Shaping a nanobody against the RNA polymerase subunit Rpo11

The target is Rpo11, a subunit of DNA-directed RNA polymerase from a Euryarchaeota archaeon. Its site comprises several strands and an adjoining acidic loop, and the binder is a 120-residue nanobody, numbered sequentially along its chain. All structures and binding outcomes here are computed by a model, not measured.

Target sequence: MAIKVLLNDGPELRIRITGESHTALQMFRSRLNENKDVEYANYFVGHPELDEPEFYVRCKKGKDPAKILKGLCKNIASEFDGLTLP

Starting nanobody: EVQLAESGGGLVEPGGSLRLSCAASGRTISKMTMGWGRQAPGKQRELVATIYPDGSTNYVDSVKGRFTISRDNAKNTVYLQMNSLKPEDTAVYYCNARDFSRYYGYSESWGQGTQVTVSS

Backbone model:
Amino acid sequence: MAIKVLLNDGPELRIRITGESHTALQMFRSRLNENKDVEYANYFVGHPELDEPEFYVRCKKGKDPAKILKGLCKNIASEFDGLTLP
Amino acid sequence: EVQLAESGGGLVEPGGSLRLSCAASGRTISKMTMGWGRQAPGKQRELVATIYPDGSTNYVDSVKGRFTISRDNAKNTVYLQMNSLKPEDTAVYYCNARDFSRYYGYSESWGQGTQVTVSS
């Protein structure tokens, strides 16, 4: 997964994401929209011949979408660390 | 909603150059992903160049090195500098705007198009 920040402007964050599946992007969208501090999150893949997927996050006033996204990534990593396989 | 008006198309010889302009109105484009698409006769419209809010750009291989997309946020305008034009570049060129910053989330708009013809 490679991330490039396209816009980080107060409560709004737009990033370009490469190297992730559609399923993974749907999981991030779902988890972000469950967060009480997130007003809206979504992604689009754009025009496949030219675009890489973009992710959009808008948070409530005074909340930082980059910190929220970083926190989600840490929580997901922690969930995998806690996984016990038979 | 953003309104897009293209200009600068015309007839040009192979190897020539044209500069397309896209004047945007109704909304500012500084936070938008802007682009240029083209539609050749009998073909589907294809996006050929994109410029993102951070200023980074991307191009399809067939135009890379010959076309340069740029924007002037103060003038609310996007440009496409087309050099070393080939007959294969003959198409209607459309300005494209994509935005997530609106209340309704993602939106995409296209202009009316400007004809570019490359012929001897």

Initially, the binder's CDR1 meets target Asp9 and Arg14, its CDR2 lies against Lys4, Leu6, Arg16, Leu50 and Asp51, and its CDR3 reaches Phe44, His47, Asp51 and Tyr56. Each round mutates the baseline, the best design so far, and mutations always refer to binder residues.

1. Taken as a whole, the Phe100→Leu and Arg102→His variant may well bind less tightly than the baseline. In CDR3, Phe100 rests against target Phe44 and Tyr56, while Arg102 only grazes target Arg58. The model cannot place the variant reliably, so the loss of aromatic packing is only a plausible cause.

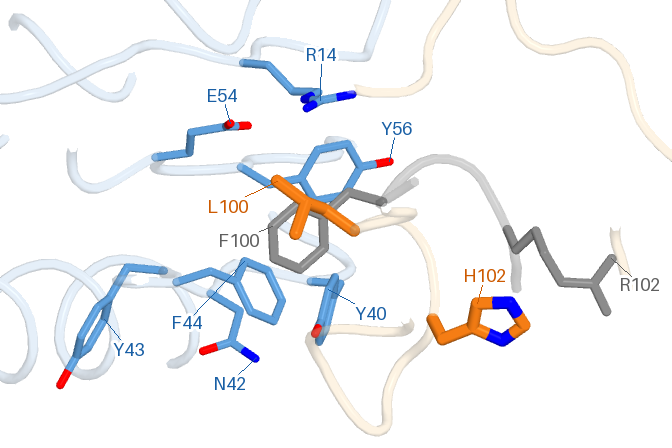
Phe100→Leu and Arg102→His near target Phe44 and Tyr56, with old side chains gray, new ones orange and target residues blue. Only one of the repeated predictions is pictured each time, with dashes for its possible hydrogen bonds; the description keeps to bonds found in a majority of the models.

2. Relative to the baseline, Ser56→His, Phe100→Leu and Tyr106→Leu make a much poorer predicted binder. They replace a CDR2 hydrogen-bond partner of target Arg16 and both CDR3 rings that lie on target Phe44. No dependable pose emerges, though leucine probably covers an aromatic surface less well than a ring does.

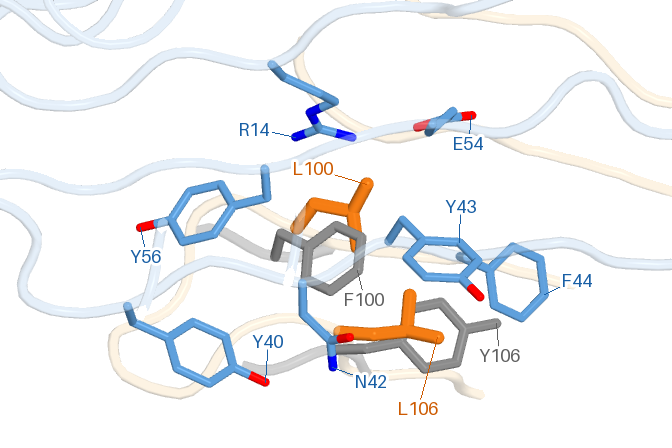
Phe100→Leu and Tyr106→Leu near target Phe44 and Tyr56.

3. With Met32→Ile, Asn58→Arg and Phe100→Tyr, predicted binding gets better, and this variant becomes the baseline. Tyr100 extends the old ring's packing to target Arg14 and Glu54, polar neighbors that may suit its hydroxyl. In CDR2, position 58 trades contact with target Leu50 for a salt bridge to Glu52, despite the like charge of nearby Arg16. Position 32 in CDR1 remains marginal. The credit cannot be divided.

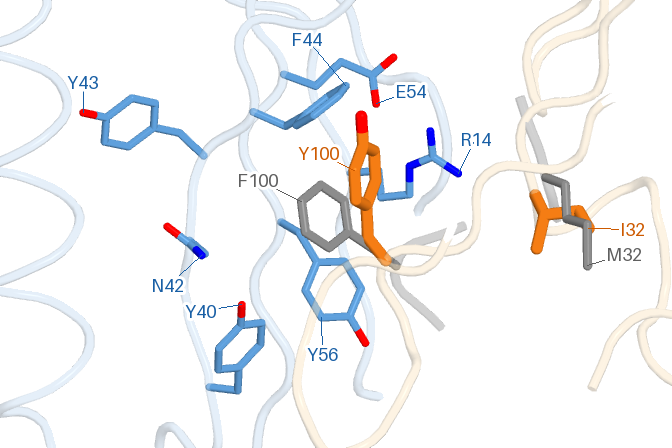
Phe100→Tyr and Met32→Ile near target Arg14, Phe44, Glu54 and Tyr56.

4. As long as Tyr52→Leu and Tyr103→Phe are included, the binder is expected to fall far short of the baseline. Tyr52 in CDR2 packs against target Leu6 and Arg16 and hydrogen-bonds to Asp51, a bond that leucine's side chain cannot make. Tyr103 in CDR3 hardly reaches target Arg58, so position 52 is the likelier cause, although the variant's pose is uncertain.

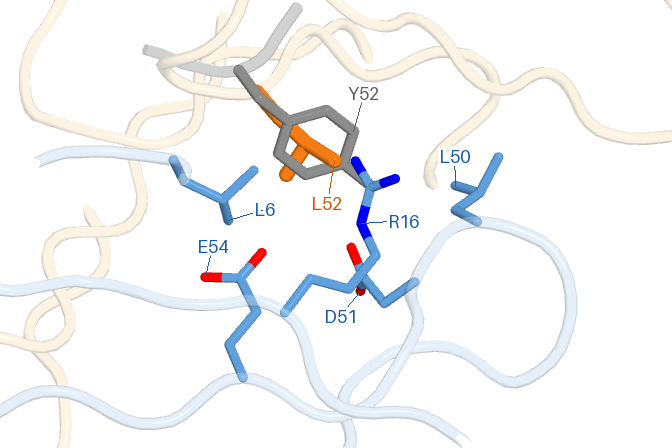
Tyr52→Leu near target Leu6, Arg16 and Asp51.

5. The Ser101→Asn and Tyr103→Arg variant is likely to bind about as well as the baseline, which is retained. The original CDR3 residues only brush the target around Tyr56 and Arg58, and neither replacement makes a lasting contact, so little seems to be gained or lost.

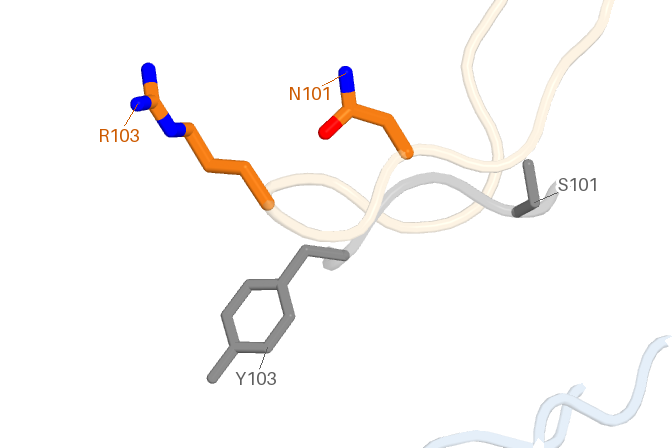
Ser101→Asn and Tyr103→Arg, with the old binder overlaid on the new pose and no target residue near enough to draw.

6. Taken as a pair, Thr33→Ser and Tyr103→Arg may well tighten binding, and both are carried forward. Ser33 in CDR1 preserves the hydrogen bond to target Arg14 with a smaller side chain. Arg103 lightly touches target Glu39, Tyr40 and Arg58, and the binder's own Arg58 now packs against target Leu50. Because Arg103 had a different partner in round 5, neither mutation is isolated.

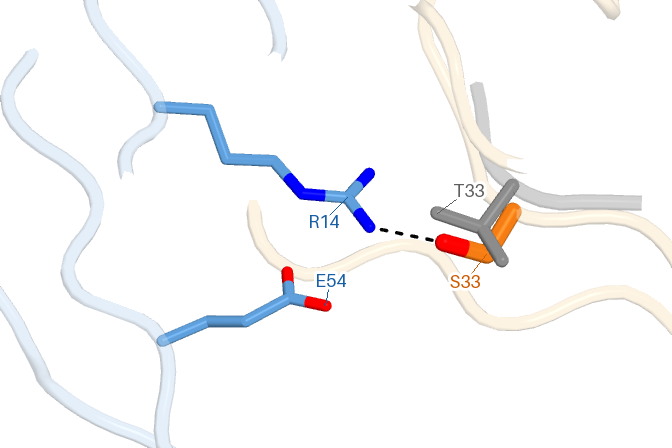
Thr33→Ser near target Arg14 and Glu54.

7. Relative to the baseline, Pro53→Trp and Tyr104→Arg yield a far weaker predicted binder. Pro53 in CDR2 fits against target Leu6 and Arg14, whereas Tyr104 in CDR3 has no persistent contact. Tryptophan may crowd the strands or alter the loop's turn, but no trustworthy pose is available to show this.

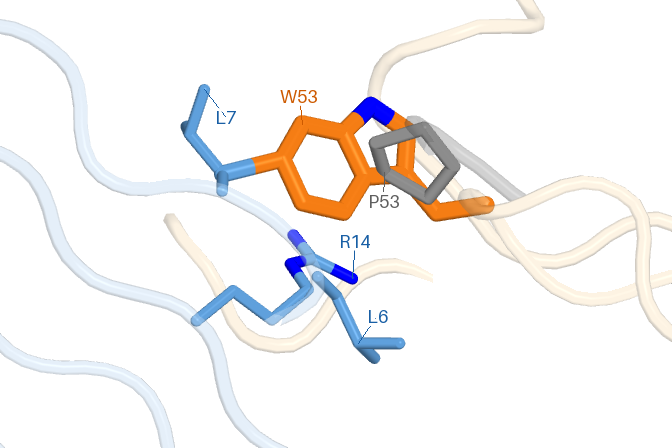
Pro53→Trp near target Leu6, Leu7 and Arg14.

8. When it comes to Tyr100→Glu and Glu108→Ser, modelled binding gets much worse, and the pose is unresolved. The first mutation replaces the ring lying on target Arg14, Phe44 and Glu54 with a carboxylate, which Glu54 could repel. The second shortens the CDR3 side chain that hydrogen-bonds to target His47.

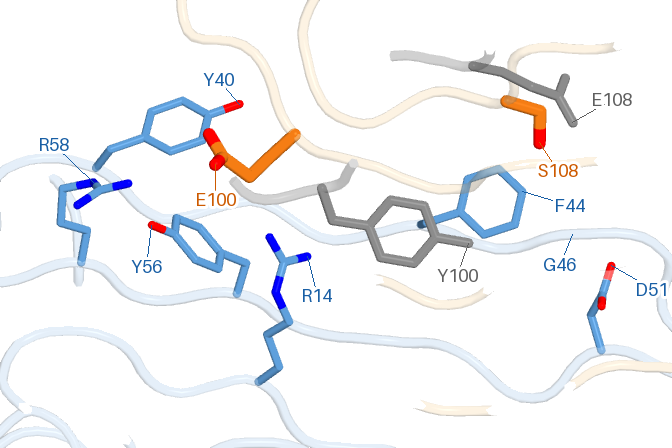
Tyr100→Glu and Glu108→Ser near target Arg14, Phe44 and Tyr56.

9. With Arg102→His and Tyr106→Lys included, the binder is predicted to outbind the baseline, and it takes that role. His102 keeps a backbone hydrogen bond to target Tyr40, against which the binder's Arg103 now packs. Lys106 gives up the packing on target Phe44 and finds no stable partner. These contacts do not readily explain the gain, but histidine's success here points toward Leu100 as the liability in round 1.

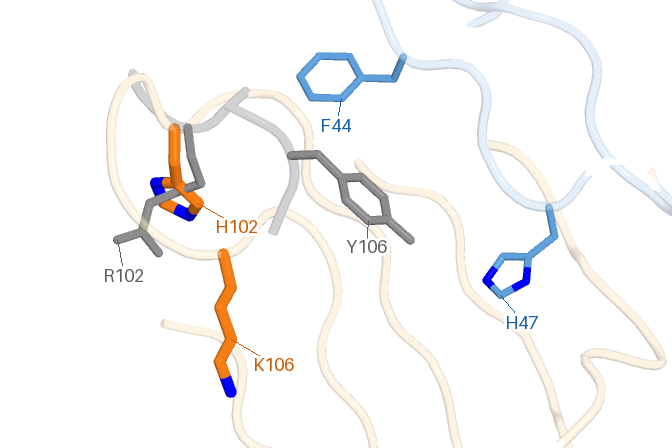
Arg102→His and Tyr106→Lys, with target Phe44 and His47.

10. The Ser33→Arg and Tyr100→Leu variant is likely to bind much less avidly than the baseline. Arg33 exchanges the hydrogen bond to target Arg14 for a salt bridge with Asp51. Leu100 still packs among the target's aromatic residues but loses Arg14, as does the binder's Pro53. The new bridge apparently cannot offset this rearrangement.

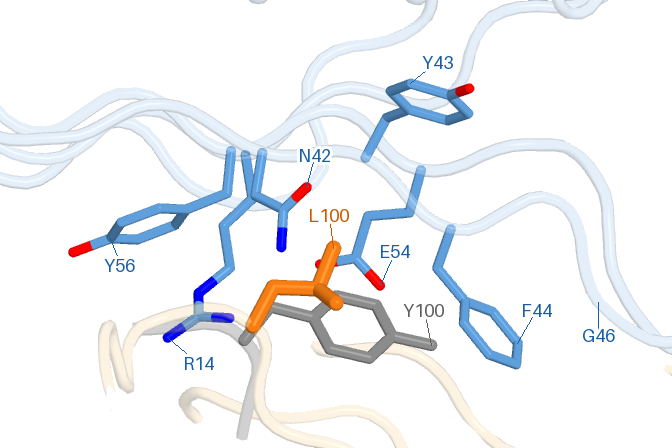
Tyr100→Leu near target Arg14, Tyr43, Phe44 and Tyr56.

11. Taken together, Ser33→Asp and Ser101→Met may well weaken binding greatly. Asp33 forms a salt bridge with target Arg14 but sits close to Asp51 and Glu54, which probably repel it. Met101 loses serine's packing on target Tyr56 and its backbone hydrogen bond to target Arg58. The binder's Tyr52 and Pro53 also slip off target Leu6.

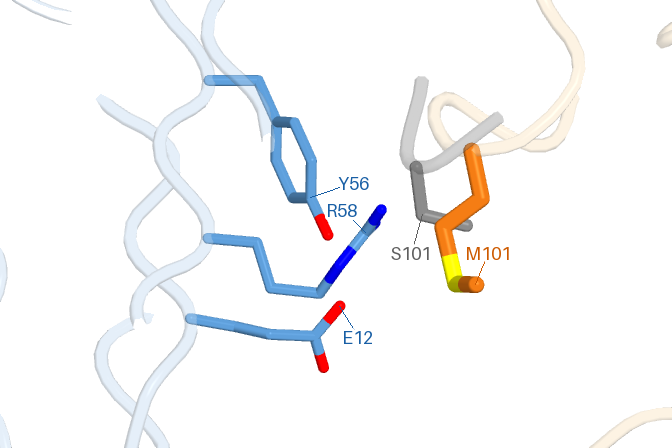
Ser101→Met near target Glu12, Tyr56 and Arg58.

12. Relative to the baseline, Ile32→Tyr and Tyr52→Gln make a considerably poorer predicted binder. Ile32 scarcely meets target Arg14, but a bulkier residue could disturb CDR1. Glutamine can hydrogen-bond, yet lacks the ring with which Tyr52 covers target Leu6 while reaching Asp51. Without a credible pose, both explanations remain tentative.

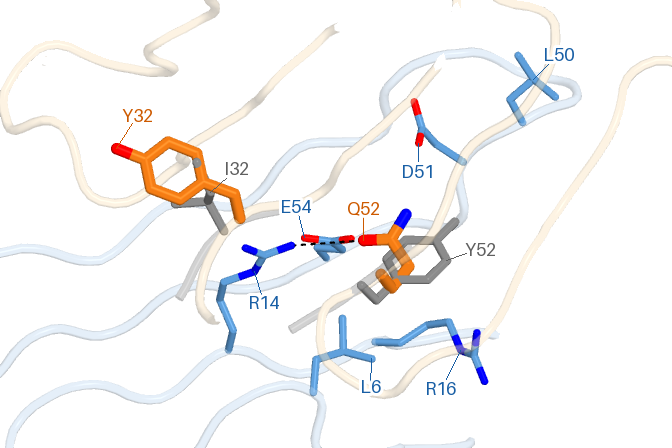
Tyr52→Gln and Ile32→Tyr near target Leu6, Arg14 and Asp51.

13. With Lys31→Val and Tyr52→Asp, computed binding drops sharply. Val31 in CDR1 packs against target Leu7 and makes a backbone hydrogen bond to Arg14, but forfeits the salt bridge to Asp9. Asp52 stays on target Leu6 and pairs with Arg16, losing the bond to Asp51. The binder's Tyr100 also leaves target Arg14 and Tyr56, suggesting that the cost spreads beyond the mutated positions.

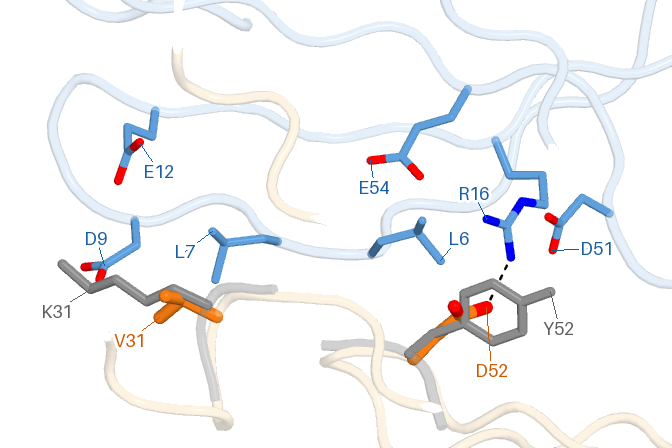
Tyr52→Asp and Lys31→Val near target Leu6, Leu7, Asp9 and Arg16.

14. As long as Arg27→Gln, Tyr52→His and Tyr100→Phe are present, the binder is expected to underperform the baseline by a wide margin. Gln27 loses the CDR1 salt bridge to target Glu12, and His52 abandons Leu6 and Asp51 for a hydrogen bond to Glu54. Phe100 packs extensively but shifts from target Arg14 toward Asn42 and Tyr43. The binder's Lys31 also loses target Asp9, so the broader packing seems a poor exchange.

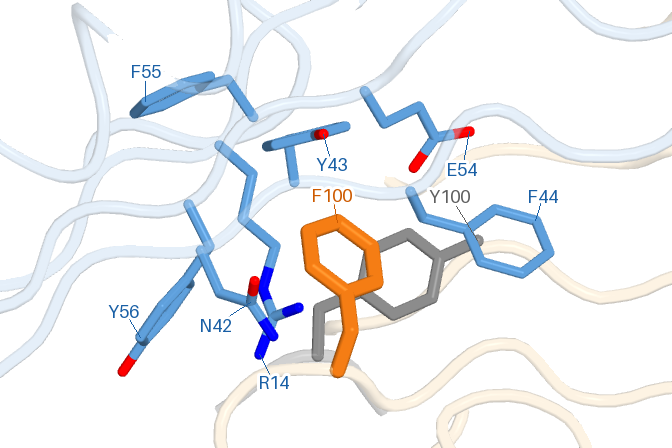
Tyr100→Phe near target Arg14, Asn42, Tyr43 and Phe44.

15. The Arg27→Trp and Arg98→Thr variant is likely to bind far less avidly than the baseline. Salt bridges to target Glu12 and, from CDR3, to Asp51 both disappear, and neither new residue holds a contact. The binder's Tyr100 also loses target Glu54 and Tyr56, so the arginines may help to position the loops.

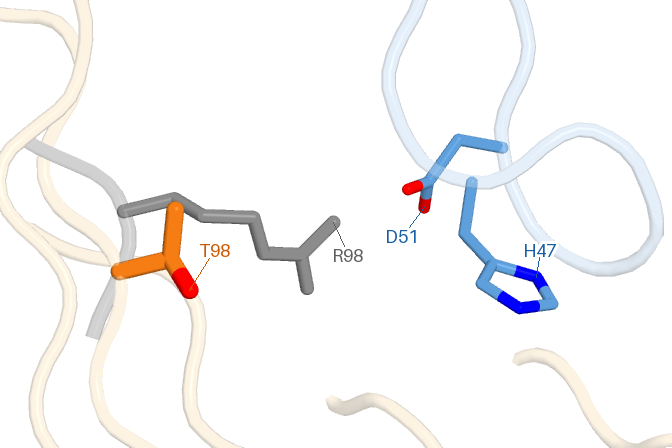
Arg98→Thr near target His47 and Asp51.

16. Taken jointly, Tyr100→Trp and Arg103→Pro may well loosen binding. Trp100 retains packing on target Arg14, Phe44 and Tyr56 and hydrogen-bonds to Glu54. Pro103 still touches target Tyr40 but loses the hydrogen bond to the Glu39 backbone, and the binder's His102 loses its bond to Tyr40. Proline's constraint on the loop is a plausible cause, though tryptophan may contribute.

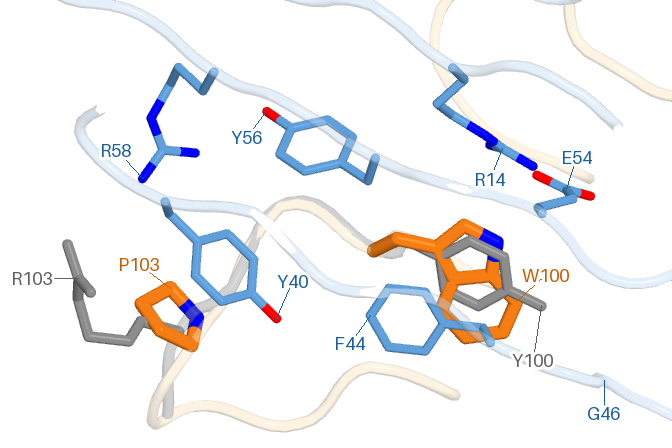
Tyr100→Trp and Arg103→Pro near target Tyr40, Phe44, Glu54 and Tyr56.

17. Relative to the baseline, Asp54→Ala and Arg58→His give a much weaker predicted binder, with no settled pose. In CDR2, Asp54 pairs with target Lys4 and meets Leu6 through packing and a backbone hydrogen bond. The binder's Arg58 engages target Leu50 and Glu52. Alanine and a largely neutral histidine probably sustain neither salt bridge.

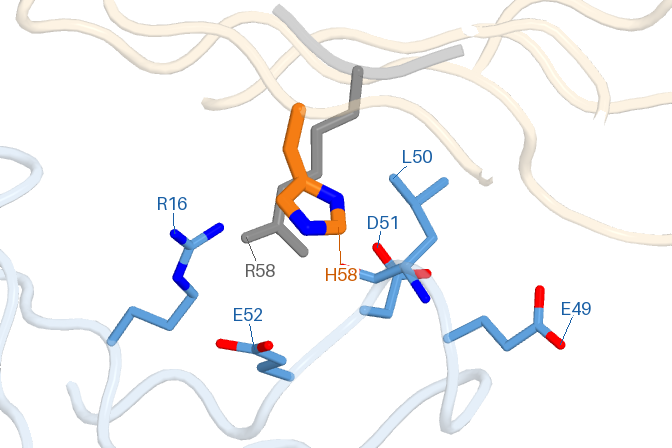
Arg58→His near target Arg16, Leu50 and Glu52.

18. When it comes to Lys31→Arg and Ser33→Thr, predicted binding gets far worse. Arg31 keeps the bridge to target Asp9 and adds contacts with Leu7, Glu12 and Arg14. Thr33 hydrogen-bonds to target Glu54 instead of Arg14, although it reached Arg14 in the starting design. These conservative changes may shift CDR1, but the contacts do not explain so large a loss.

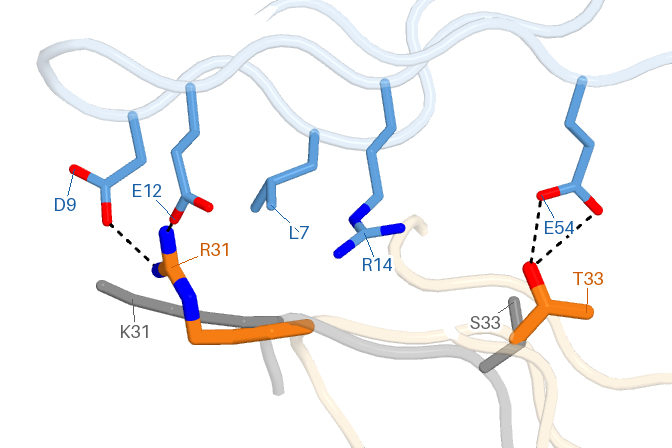
Lys31→Arg and Ser33→Thr near target Asp9, Glu12, Arg14 and Glu54.

The best design is that of round 9, which carries Met32→Ile, Thr33→Ser, Asn58→Arg, Phe100→Tyr, Arg102→His, Tyr103→Arg and Tyr106→Lys. It is predicted to bind far better than the starting nanobody, and its interface is modelled with confidence.

Final sequence: EVQLAESGGGLVEPGGSLRLSCAASGRTISKISMGWGRQAPGKQRELVATIYPDGSTRYVDSVKGRFTISRDNAKNTVYLQMNSLKPEDTAVYYCNARDYSHRYGKSESWGQGTQVTVSS

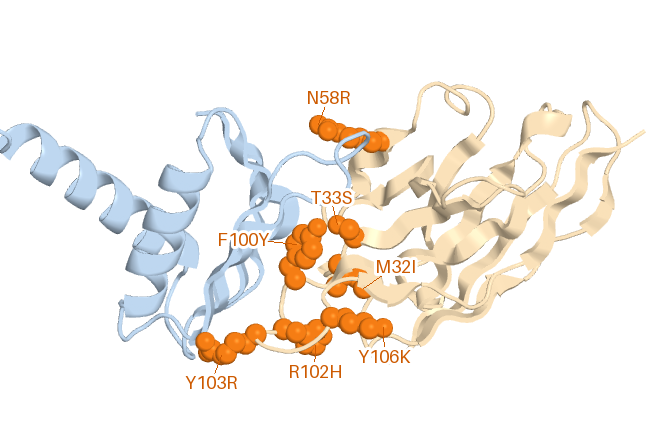
The final complex, with the target pale blue, the binder pale orange and side chains that differ from the start as orange spheres.

Although no mutation is tested singly, the predictions favor a binder with tyrosine at position 100, spanning target Arg14, Phe44, Glu54 and Tyr56, and another at 52, linking target Leu6 to Asp51. Around these rings they favor complementary charges: binder Arg27, Lys31, Arg58 and Arg98 facing target Glu12, Asp9, Glu52 and Asp51, respectively, and binder Asp54 facing Lys4. They also favor a small, neutral hydrogen-bonding residue at 33, proline at 53, and a CDR3 whose residues 101 to 103 can hydrogen-bond to target Glu39, Tyr40 and Arg58. The binder's ring at 106 appears dispensable. The predictions argue against replacing the tyrosine at 52 or 100, especially with a non-aromatic residue, and against charge at 33, bulk at 53, or giving up established salt bridges for new contacts elsewhere.